Biochemist: The target is a bacterial DUF177 domain-containing protein: MKVRFGEIPDEGLRFEVHEDSWFPDRELKRTGPVSAIIFLKRSGTDRVLLEGEIKTTISFNCDRCLEHYTMQLDDSFKLDLEYATSSKLEPAEHEISPTEMDVIYLQEPVIDIFEILSQQVFLMIPEKHLCLELCRGLCPQCGANLNTETCDCKRELKSSPFAVLKKKKE

The starting design is an 84-residue minibinder: NNFRRKKAELIIQMIRRFIRRERRNGLSEEMEEILELLIEAIRENPGRAAELVEDFYEAFMELDEVPEVVENFLRRVLRLFYGR

Modelled complex:
Amino acid sequence: MKVRFGEIPDEGLRFEVHEDSWFPDRELKRTGPVSAIIFLKRSGTDRVLLEGEIKTTISFNCDRCLEHYTMQLDDSFKLDLEYATSSKLEPAEHEISPTEMDVIYLQEPVIDIFEILSQQVFLMIPEKHLCLELCRGLCPQCGANLNTETCDCKRELKSSPFAVLKKKKE
Amino acid sequence: NNFRRKKAELIIQMIRRFIRRERRNGLSEEMEEILELLIEAIRENPGRAAELVEDFYEAFMELDEVPEVVENFLRRVLRLFYGR
């Protein structure tokens, strides 16, 4: 889906993205539909503010305890899209971009909505996939899930061949 | 893992776009070279991008003078990795 800068009305352009072919299904596993909403507003002749919102549910296996879980993605993002006009001498819009907003430099005054949405999904999802923020993971000795179980592997071992006998105590 | 590699590539692109923008705003050549060290570290080991950005941020904050715009940018990148 491509939108030209010239197609954006002065009041802005808001639409729902009904297609889901842009979602990176090879890298991420959805458990349901994906929805996205885009708002475009021109800021001069060579700049567009893009605001987006993405909603879906993604399944993961926890990186620490390996349990299957789901994460709800319901986030918004803002981008400053600039068509590279090196001949522009007027810096009126130059310093206005917020420090929290990424700037994308375009070779043509055309916005690839699907590419932007796909990239934003990767950026919004944390690198560590944890079922709980404070997931305790697995015991490296016996494989017990420390979120739901206990084990005596480290604290009860005293370099004794009989340390295993203490595991019978509950 | 394919997710981590793809995210690392997008983060490198984000850092390069940040440098391009801030060069117009007077970012020093020394600061640009420092940020290029981060890019090269991520490129060499994309599976560890989050750890590399965190280690870089800790080292960066030890500098005598830290440009606020770069500090804020690095915090934004860390939020993308850790969901904060």
């Amino acid at each position: 889906m491509k939108v030209r800068f010239g197609e954006i009305p002065d009041e802005g352009l808001r639409f729902e993205v009904h297609e889901d072919s842009w979602f990176p299904d090879r890298e991420l596993k959805r458990t349901g539909p994906v929805s996205a909403i885009i708002f475009l507003k021109r800021s001069g002749t060579d700049r567009v503010l893009l605001e987006g919102e993405i909603k879906t549910t993604i399944s993961f296996n926890c990186d620490r305890c390996l349990e299957h879980y789901t994460m709800q993605l319901d986030d918004s993002f803002k981008l400053d899209l600039e068509y590279a006009t090196s001949s522009k001498l007027e810096p009126a819009e130059h310093e206005i971009s917020p420090t929290e907003m990424d700037v994308i430099y375009l070779q043509e005054p055309v916005i690839d909505i699907f590419e932007i949405l796909s990239q934003q999904v990767f950026l919004m999802i944390p690198e560590k996939h944890l079922c709980l923020e404070l997931c305790r993971g697995l015991c490296p000795q016996c494989g017990a899930n420390l979120n739901t179980e206990t084990c005596d592997c480290k604290r009860e071992l005293k370099s004794s061949p009989f340390a295993v006998l203490k595991k019978k105590k509950e | 893992n394919n997710f981590r590699r793809k995210k690392a590539e997008l983060i490198i692109q984000m850092i390069r776009r940040f440098i391009r923008r801030e060069r117009r705003n007077g970012l020093s050549e020394e600061m640009e070279e420092i940020l290029e060290l981060l890019i090269e570290a991520i490129r060499e080991n994309p599976g560890r991008a989050a750890e590399l950005v965190e280690d870089f941020y800790e080292a960066f904050m030890e500098l005598d003078e830290v440009p606020e715009v770069v500090e804020n940018f690095l915090r934004r990148v860390l939020r993308l990795f850790y969901g904060r």

Where do they meet?

Structural biologist: The binder's first helix runs along the target's helical Phe122 and Leu123 and reaches its strand residues Val103 to Tyr105. The binder's third and fourth helices touch the target loop carrying Glu127. All structures and binding outcomes here come from prediction, not measurement.

Biochemist: The opening round puts arginine in place of the binder's Lys7 and phenylalanine in place of Leu80. What happens?

Structural biologist: Lys7 hydrogen-bonds to the backbone of target Phe122, Leu123 and Ile125, while Leu80 rests against Leu123. The variant scores far below the start, with no reliable binding mode. Either larger side chain could crowd this spot.

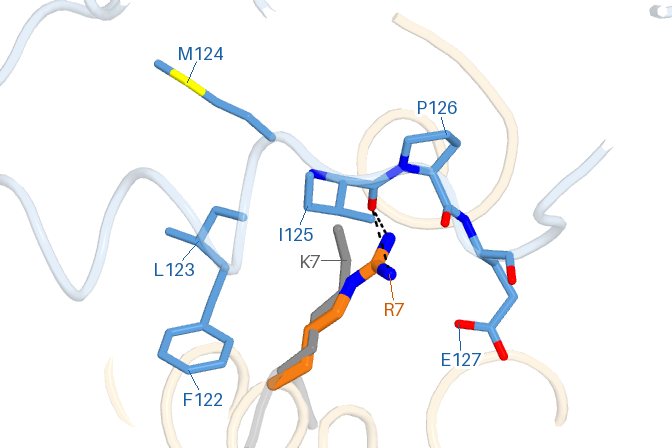
Arginine in place of Lys7 near target Phe122, Leu123 and Ile125, with the old side chain gray, the new one orange and target residues blue. Throughout, dashed lines are the polar contacts of just the one model drawn; the text follows the consensus of the predictions, so the two can differ.

Biochemist: And serine in place of Leu80, alone?

Structural biologist: That removes leucine's contact with target Leu123. It outperforms the start in silico and becomes the incumbent, the design to build on. Ser80 hydrogen-bonds to Leu123's backbone, suggesting that a small polar group suits this position better than hydrophobic bulk.

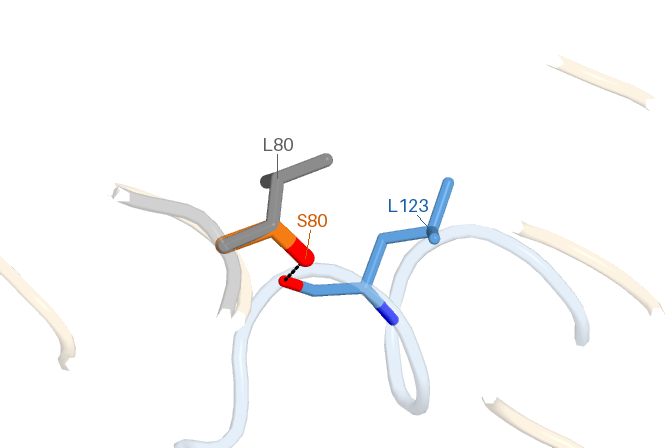
Serine in place of Leu80, beside target Leu123.

Biochemist: What about glutamine in place of Arg4, with leucine in place of Ala50?

Structural biologist: Arg4 forms a salt bridge with target Glu127, which Ala50 grazes. This is expected to be a much weaker binder, and no dependable pose emerges. Lost charge pairing or added bulk could be responsible.

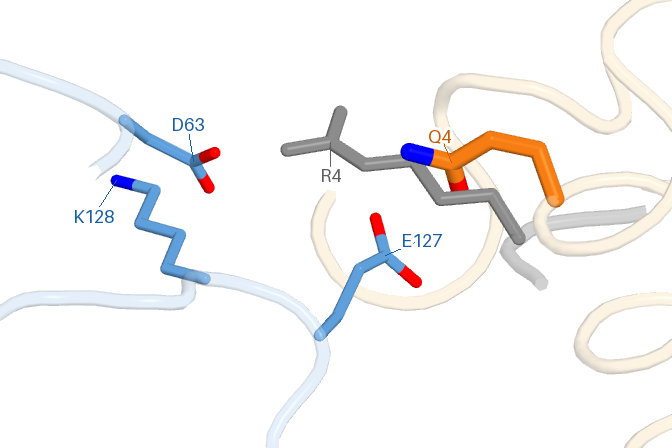
Glutamine in place of Arg4, overlaid on the earlier pose near target Asp63 and Glu127.

Biochemist: Tyrosine in place of Arg17, with valine in place of Ala50?

Structural biologist: Arg17 lies along target Val103, Ile104 and Tyr105, hydrogen-bonding to Val103's backbone, and Ala50 sits at the edge of Glu127. The pair underperforms badly in silico, without a convincing complex. Enlarging Ala50 is shared with the previous round, so space there may be tight, though tyrosine could also be at fault.

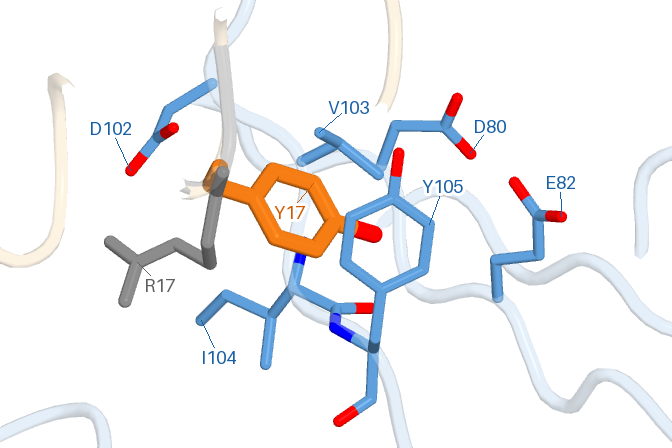
Tyrosine in place of Arg17, overlaid on the earlier pose beside target Val103, Ile104 and Tyr105.

Biochemist: Histidine in place of Arg17, and tyrosine in place of Arg20?

Structural biologist: Both arginines lean on the target strand, Arg20 at Tyr105. The result scores above the incumbent, and both substitutions are carried forward. His17 keeps the packing on Val103 through Tyr105 without the bond to Val103, and Tyr20 meets Tyr105. Less flexible side chains may fit this strand better, but the credit cannot be divided.

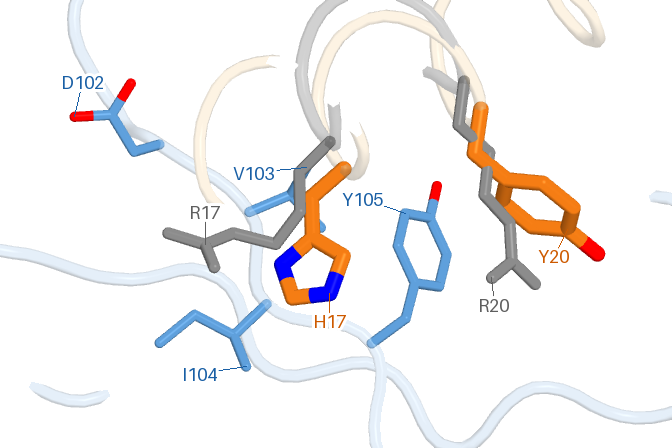
Histidine in place of Arg17 and tyrosine in place of Arg20, along target Val103, Ile104 and Tyr105.

Biochemist: How about glutamate in place of Phe18 and alanine in place of Phe73?

Structural biologist: These rings only skim target Val103 and Asp102, respectively. The variant is expected to be a weaker binder. Glu18 still skims Val103 and Ala73 has no lasting contact, while the binder's Ile11 and Ser80 lose their hold on target Leu123. The rings may support the binder's own helix packing.

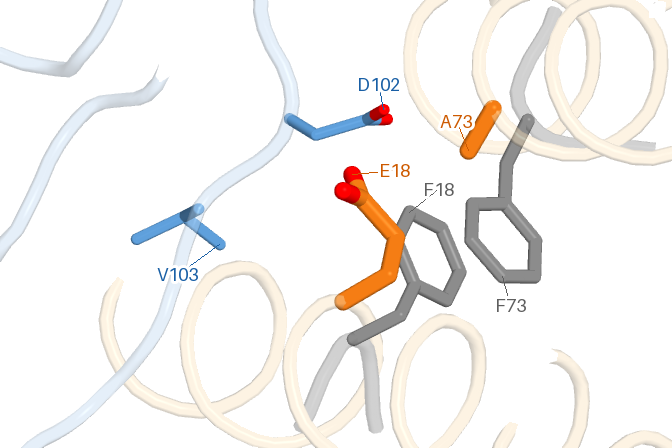
Glutamate in place of Phe18 and alanine in place of Phe73, near target Asp102 and Val103.

Biochemist: Aspartate in place of both Phe73 and Ser80?

Structural biologist: Phe73 borders target Asp102, and Ser80 bonds to the backbone of Leu123. This scores far below the incumbent and cannot be placed with confidence. Asp73 might repel Asp102, and an ionized Asp80 could not donate a hydrogen bond as serine can.

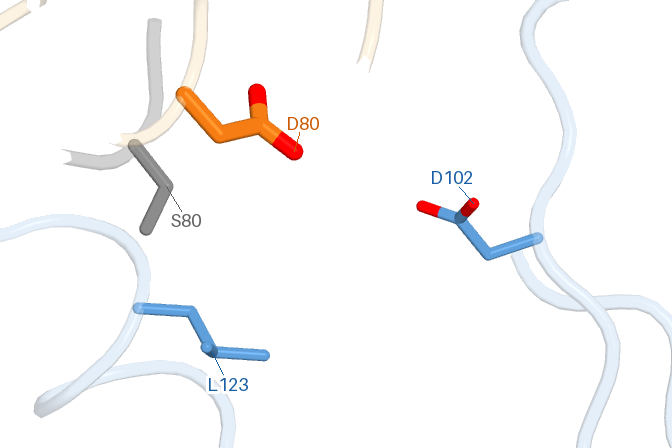
Aspartate in place of Ser80, overlaid on the earlier pose near target Asp102 and Leu123.

Biochemist: Tryptophan in place of Arg84?

Structural biologist: That terminal arginine makes no persistent contact with the target. The variant scores level with the incumbent, which stays. Tryptophan finds no partner either, probably explaining the indifference.

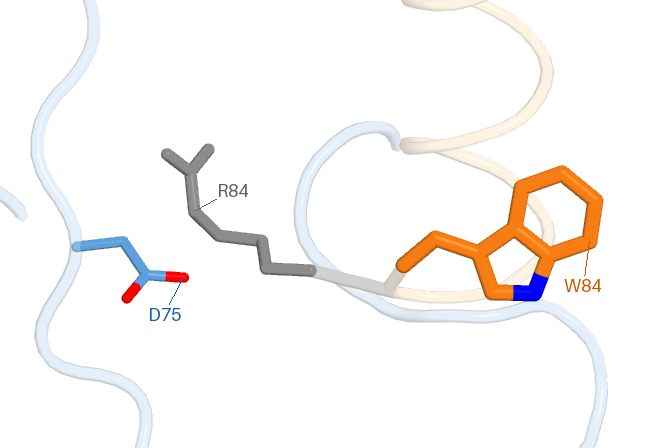
Tryptophan in place of Arg84, with target Asp75.

Biochemist: Alanine in place of Val69, with leucine in place of Phe81?

Structural biologist: Val69 has no regular target partner, whereas Phe81 packs against target Glu127 and shares a backbone hydrogen bond with it. The pair is expected to be a stronger binder and becomes the incumbent. Leu81 keeps the bond without the packing, and Ala69 brushes target Thr99. The binder's Arg4 moves its salt bridge from target Glu127 to Asp63 and bonds to Glu127's backbone. Trimming either side chain may let the helices settle better.

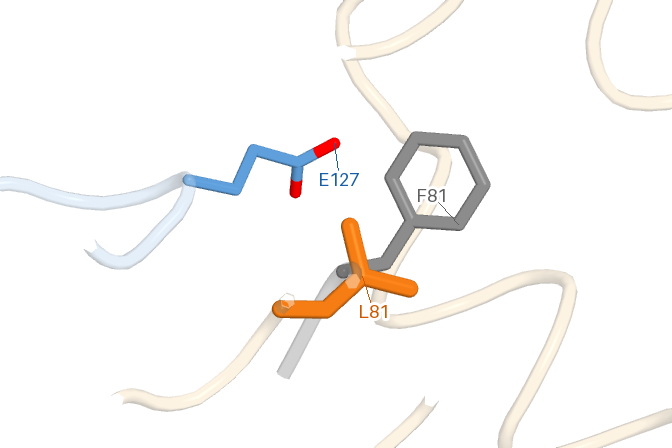
Leucine in place of Phe81, beside target Glu127.

Biochemist: Tyrosine in place of Glu51, and isoleucine in place of Leu81?

Structural biologist: Glu51 makes no stable target contact, and Leu81 holds that backbone bond to target Glu127. The variant scores far below the incumbent. Ile81 retains the bond and Tyr51 engages nothing, though the binder's Ile11 leaves target Leu123. Isoleucine's branching might strain the helix, but the contacts hardly explain so large a drop.

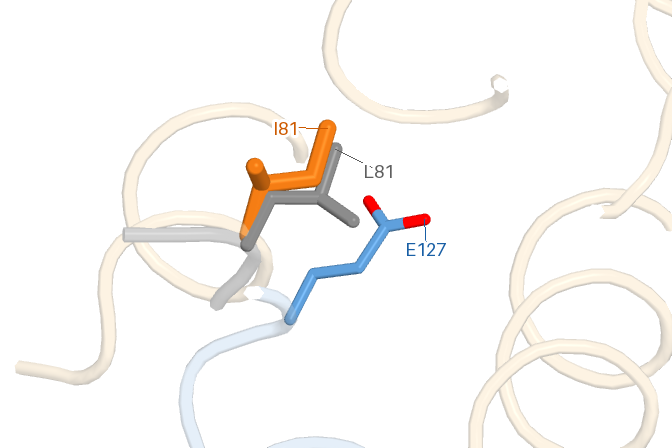
Isoleucine in place of Leu81, beside target Glu127.

Biochemist: Alanine in place of Gly47, with leucine in place of Ala59?

Structural biologist: Gly47 grazes target Glu127, and Ala59 sits against target Leu165. In silico the pair matches the incumbent and is not kept. Ala47 still grazes Glu127, while Leu59 loses steady contact, so that touch on Leu165 probably contributes little.

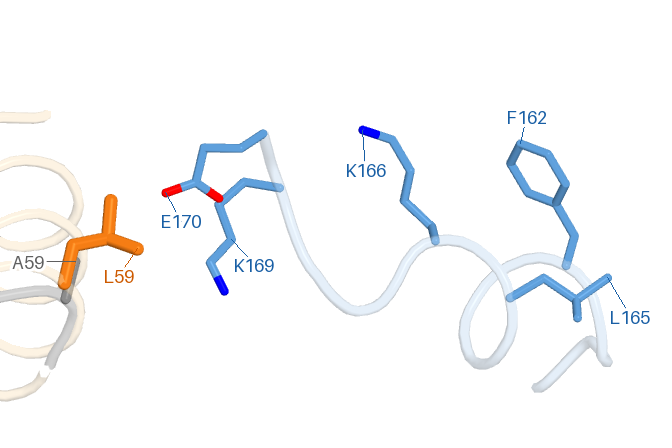
Leucine in place of Ala59, near target Phe162, Leu165 and Lys166.

Biochemist: Methionine in place of Tyr20, and phenylalanine in place of Leu38?

Structural biologist: Tyr20 lies on target Tyr105, and Leu38 just reaches target Phe162. Predicted binding is about the same, so the incumbent stands. Phe38 makes no lasting contact, and Met20 also covers Tyr105, suggesting that a ring is optional there.

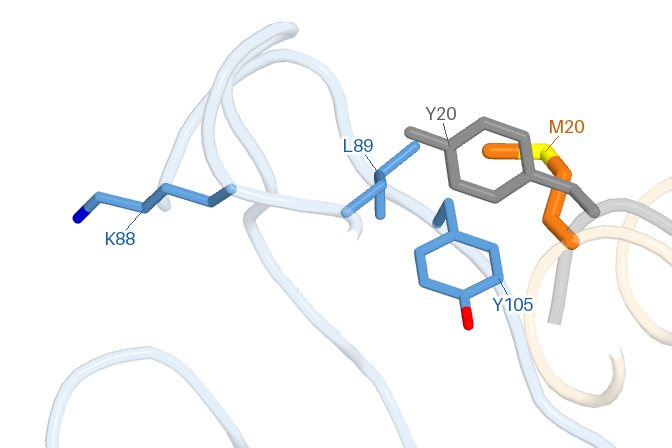
Methionine in place of Tyr20, near target Lys88 and Tyr105.

Biochemist: And glutamate in place of Leu38, alone?

Structural biologist: Again the leucine's only contact is a faint one with target Phe162. This scores alongside the incumbent and is set aside. Glu38 has no steady partner, so the position seems peripheral.

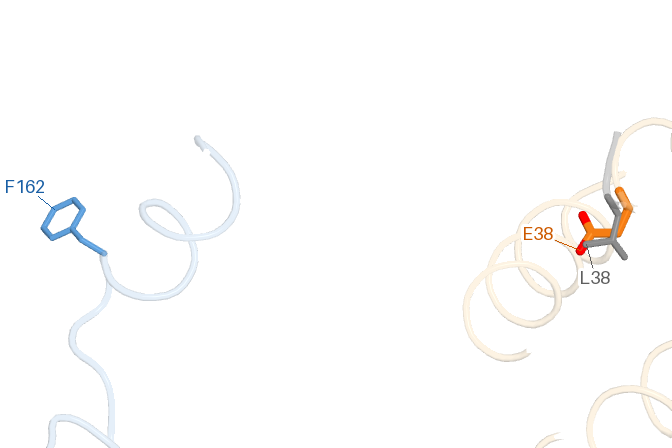
Glutamate in place of Leu38, near target Phe162.

Biochemist: Arginine in place of Phe3, with lysine in place of Arg4?

Structural biologist: Phe3 nestles among target Leu28, Phe122, Ile125, Glu127 and His129, while Arg4 links Asp63 and Glu127. A much weaker binder is expected, with no trustworthy pose. Arginine would bring charge into a largely hydrophobic pocket, and lysine lacks arginine's reach and hydrogen-bonding geometry. Either could matter.

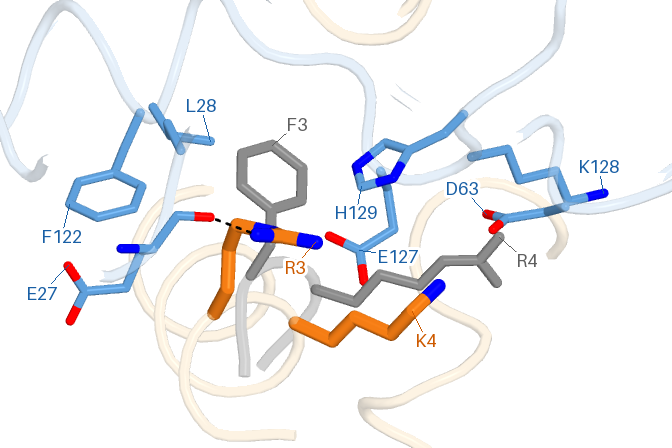
Arginine in place of Phe3 and lysine in place of Arg4, near target Leu28, Asp63, Phe122 and Glu127.

Biochemist: Phenylalanine in place of Arg48, and leucine in place of Glu51?

Structural biologist: Arg48 sits near the similarly charged target Lys158, and Glu51 has no consistent target partner. The pair underperforms heavily in silico. Phe48 brushes target Glu127, Leu51 engages nothing, and the binder's His17 loses its bond to target Tyr105's backbone. That explains little, but both variants replacing Glu51 fall sharply, hinting at a role within the binder.

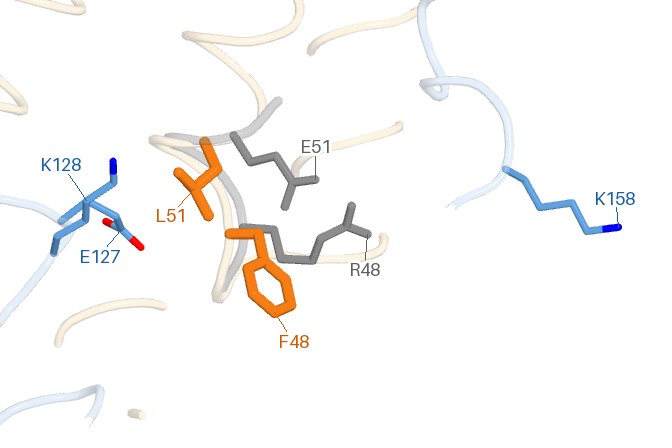
Phenylalanine in place of Arg48 and leucine in place of Glu51, near target Glu127 and Lys158.

Biochemist: Phenylalanine in place of Arg21, with lysine in place of Glu62?

Structural biologist: Arg21 hydrogen-bonds to the backbone of target Pro98 and Met101 and packs against Val103 and Tyr105. Glu62 is in marginal contact with target Lys166. The variant scores below the incumbent. Phe21 keeps only Tyr105, and Lys62 has no steady contact. The lost hydrogen bonds are a plausible cause, though the charge reversal may contribute.

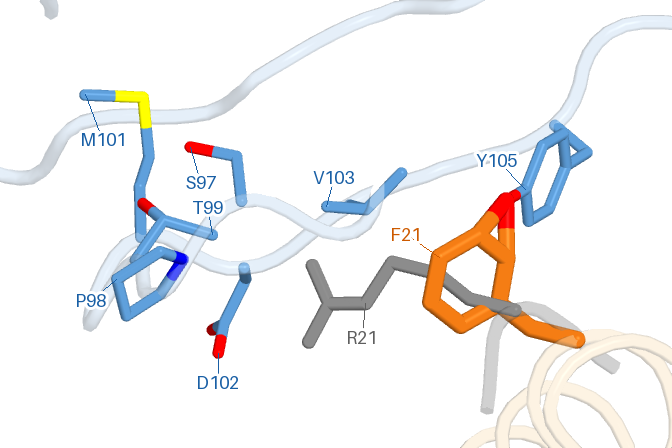
Phenylalanine in place of Arg21, near target Pro98, Met101, Val103 and Tyr105.

Biochemist: Tyrosine in place of Arg48, and methionine in place of Leu63?

Structural biologist: Arg48 neighbors target Lys158, and the binder's Leu63 skims target Leu165. The pair performs on a par with the incumbent in silico and is not adopted. Tyr48 grazes target Glu127, and Met63 makes no lasting contact. Removing the like charge brings no evident gain, and tolerance of a ring here adds to the suspicion about replacing Glu51.

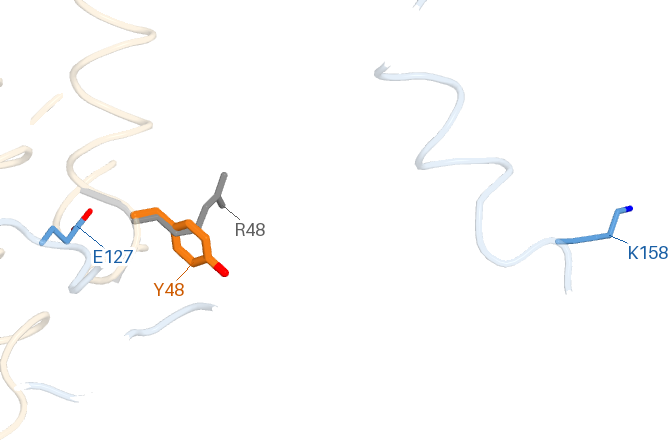
Tyrosine in place of Arg48, near target Glu127 and Lys158.

Biochemist: Which design comes out best overall?

Structural biologist: The one with histidine in place of Arg17, tyrosine in place of Arg20, alanine in place of Val69, serine in place of Leu80 and leucine in place of Phe81. It scores far above the start, with a confidently predicted interface: NNFRRKKAELIIQMIRHFIYRERRNGLSEEMEEILELLIEAIRENPGRAAELVEDFYEAFMELDEVPEAVENFLRRVLRSLYGR

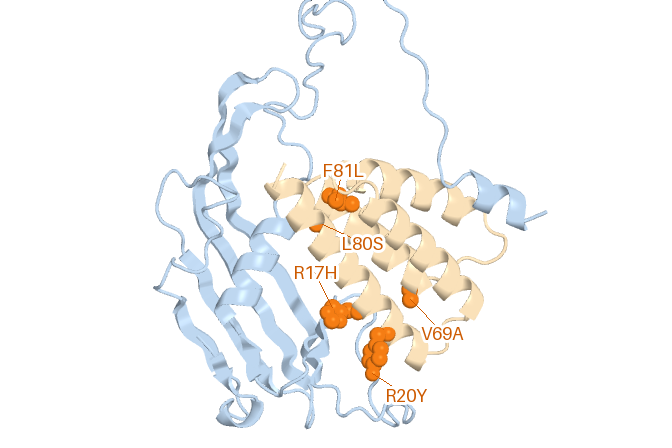
The whole final complex, with the target pale blue, the binder pale orange and side chains that differ from the start as orange spheres.

Biochemist: So what does this target want from a binder?

Structural biologist: The predictions favor hydrophobic cover around target Phe122 and Leu123, supplied by the binder's Phe3, Leu10, Ile11 and Met14. They also favor hydrogen-bond donors facing the target's backbone: Lys7 and a small Ser80 near Leu123, and Arg21 at Pro98 and Met101. The binder's Arg4 pairs with target Asp63, and Leu81 bonds backbone to backbone with Glu127. Along the target strand, histidine suits binder position 17, and tyrosine or methionine at 20 covers Tyr105. The binder's third helix adds packing on target Phe162.

Judging from paired substitutions, where blame is uncertain, the predictions argue against enlarging the binder's Ala50, putting charge at 3, bulk or acid at 80 or isoleucine at 81, and replacing Arg4, Lys7, Arg21 or the possibly structural Phe18, Glu51 and Phe73.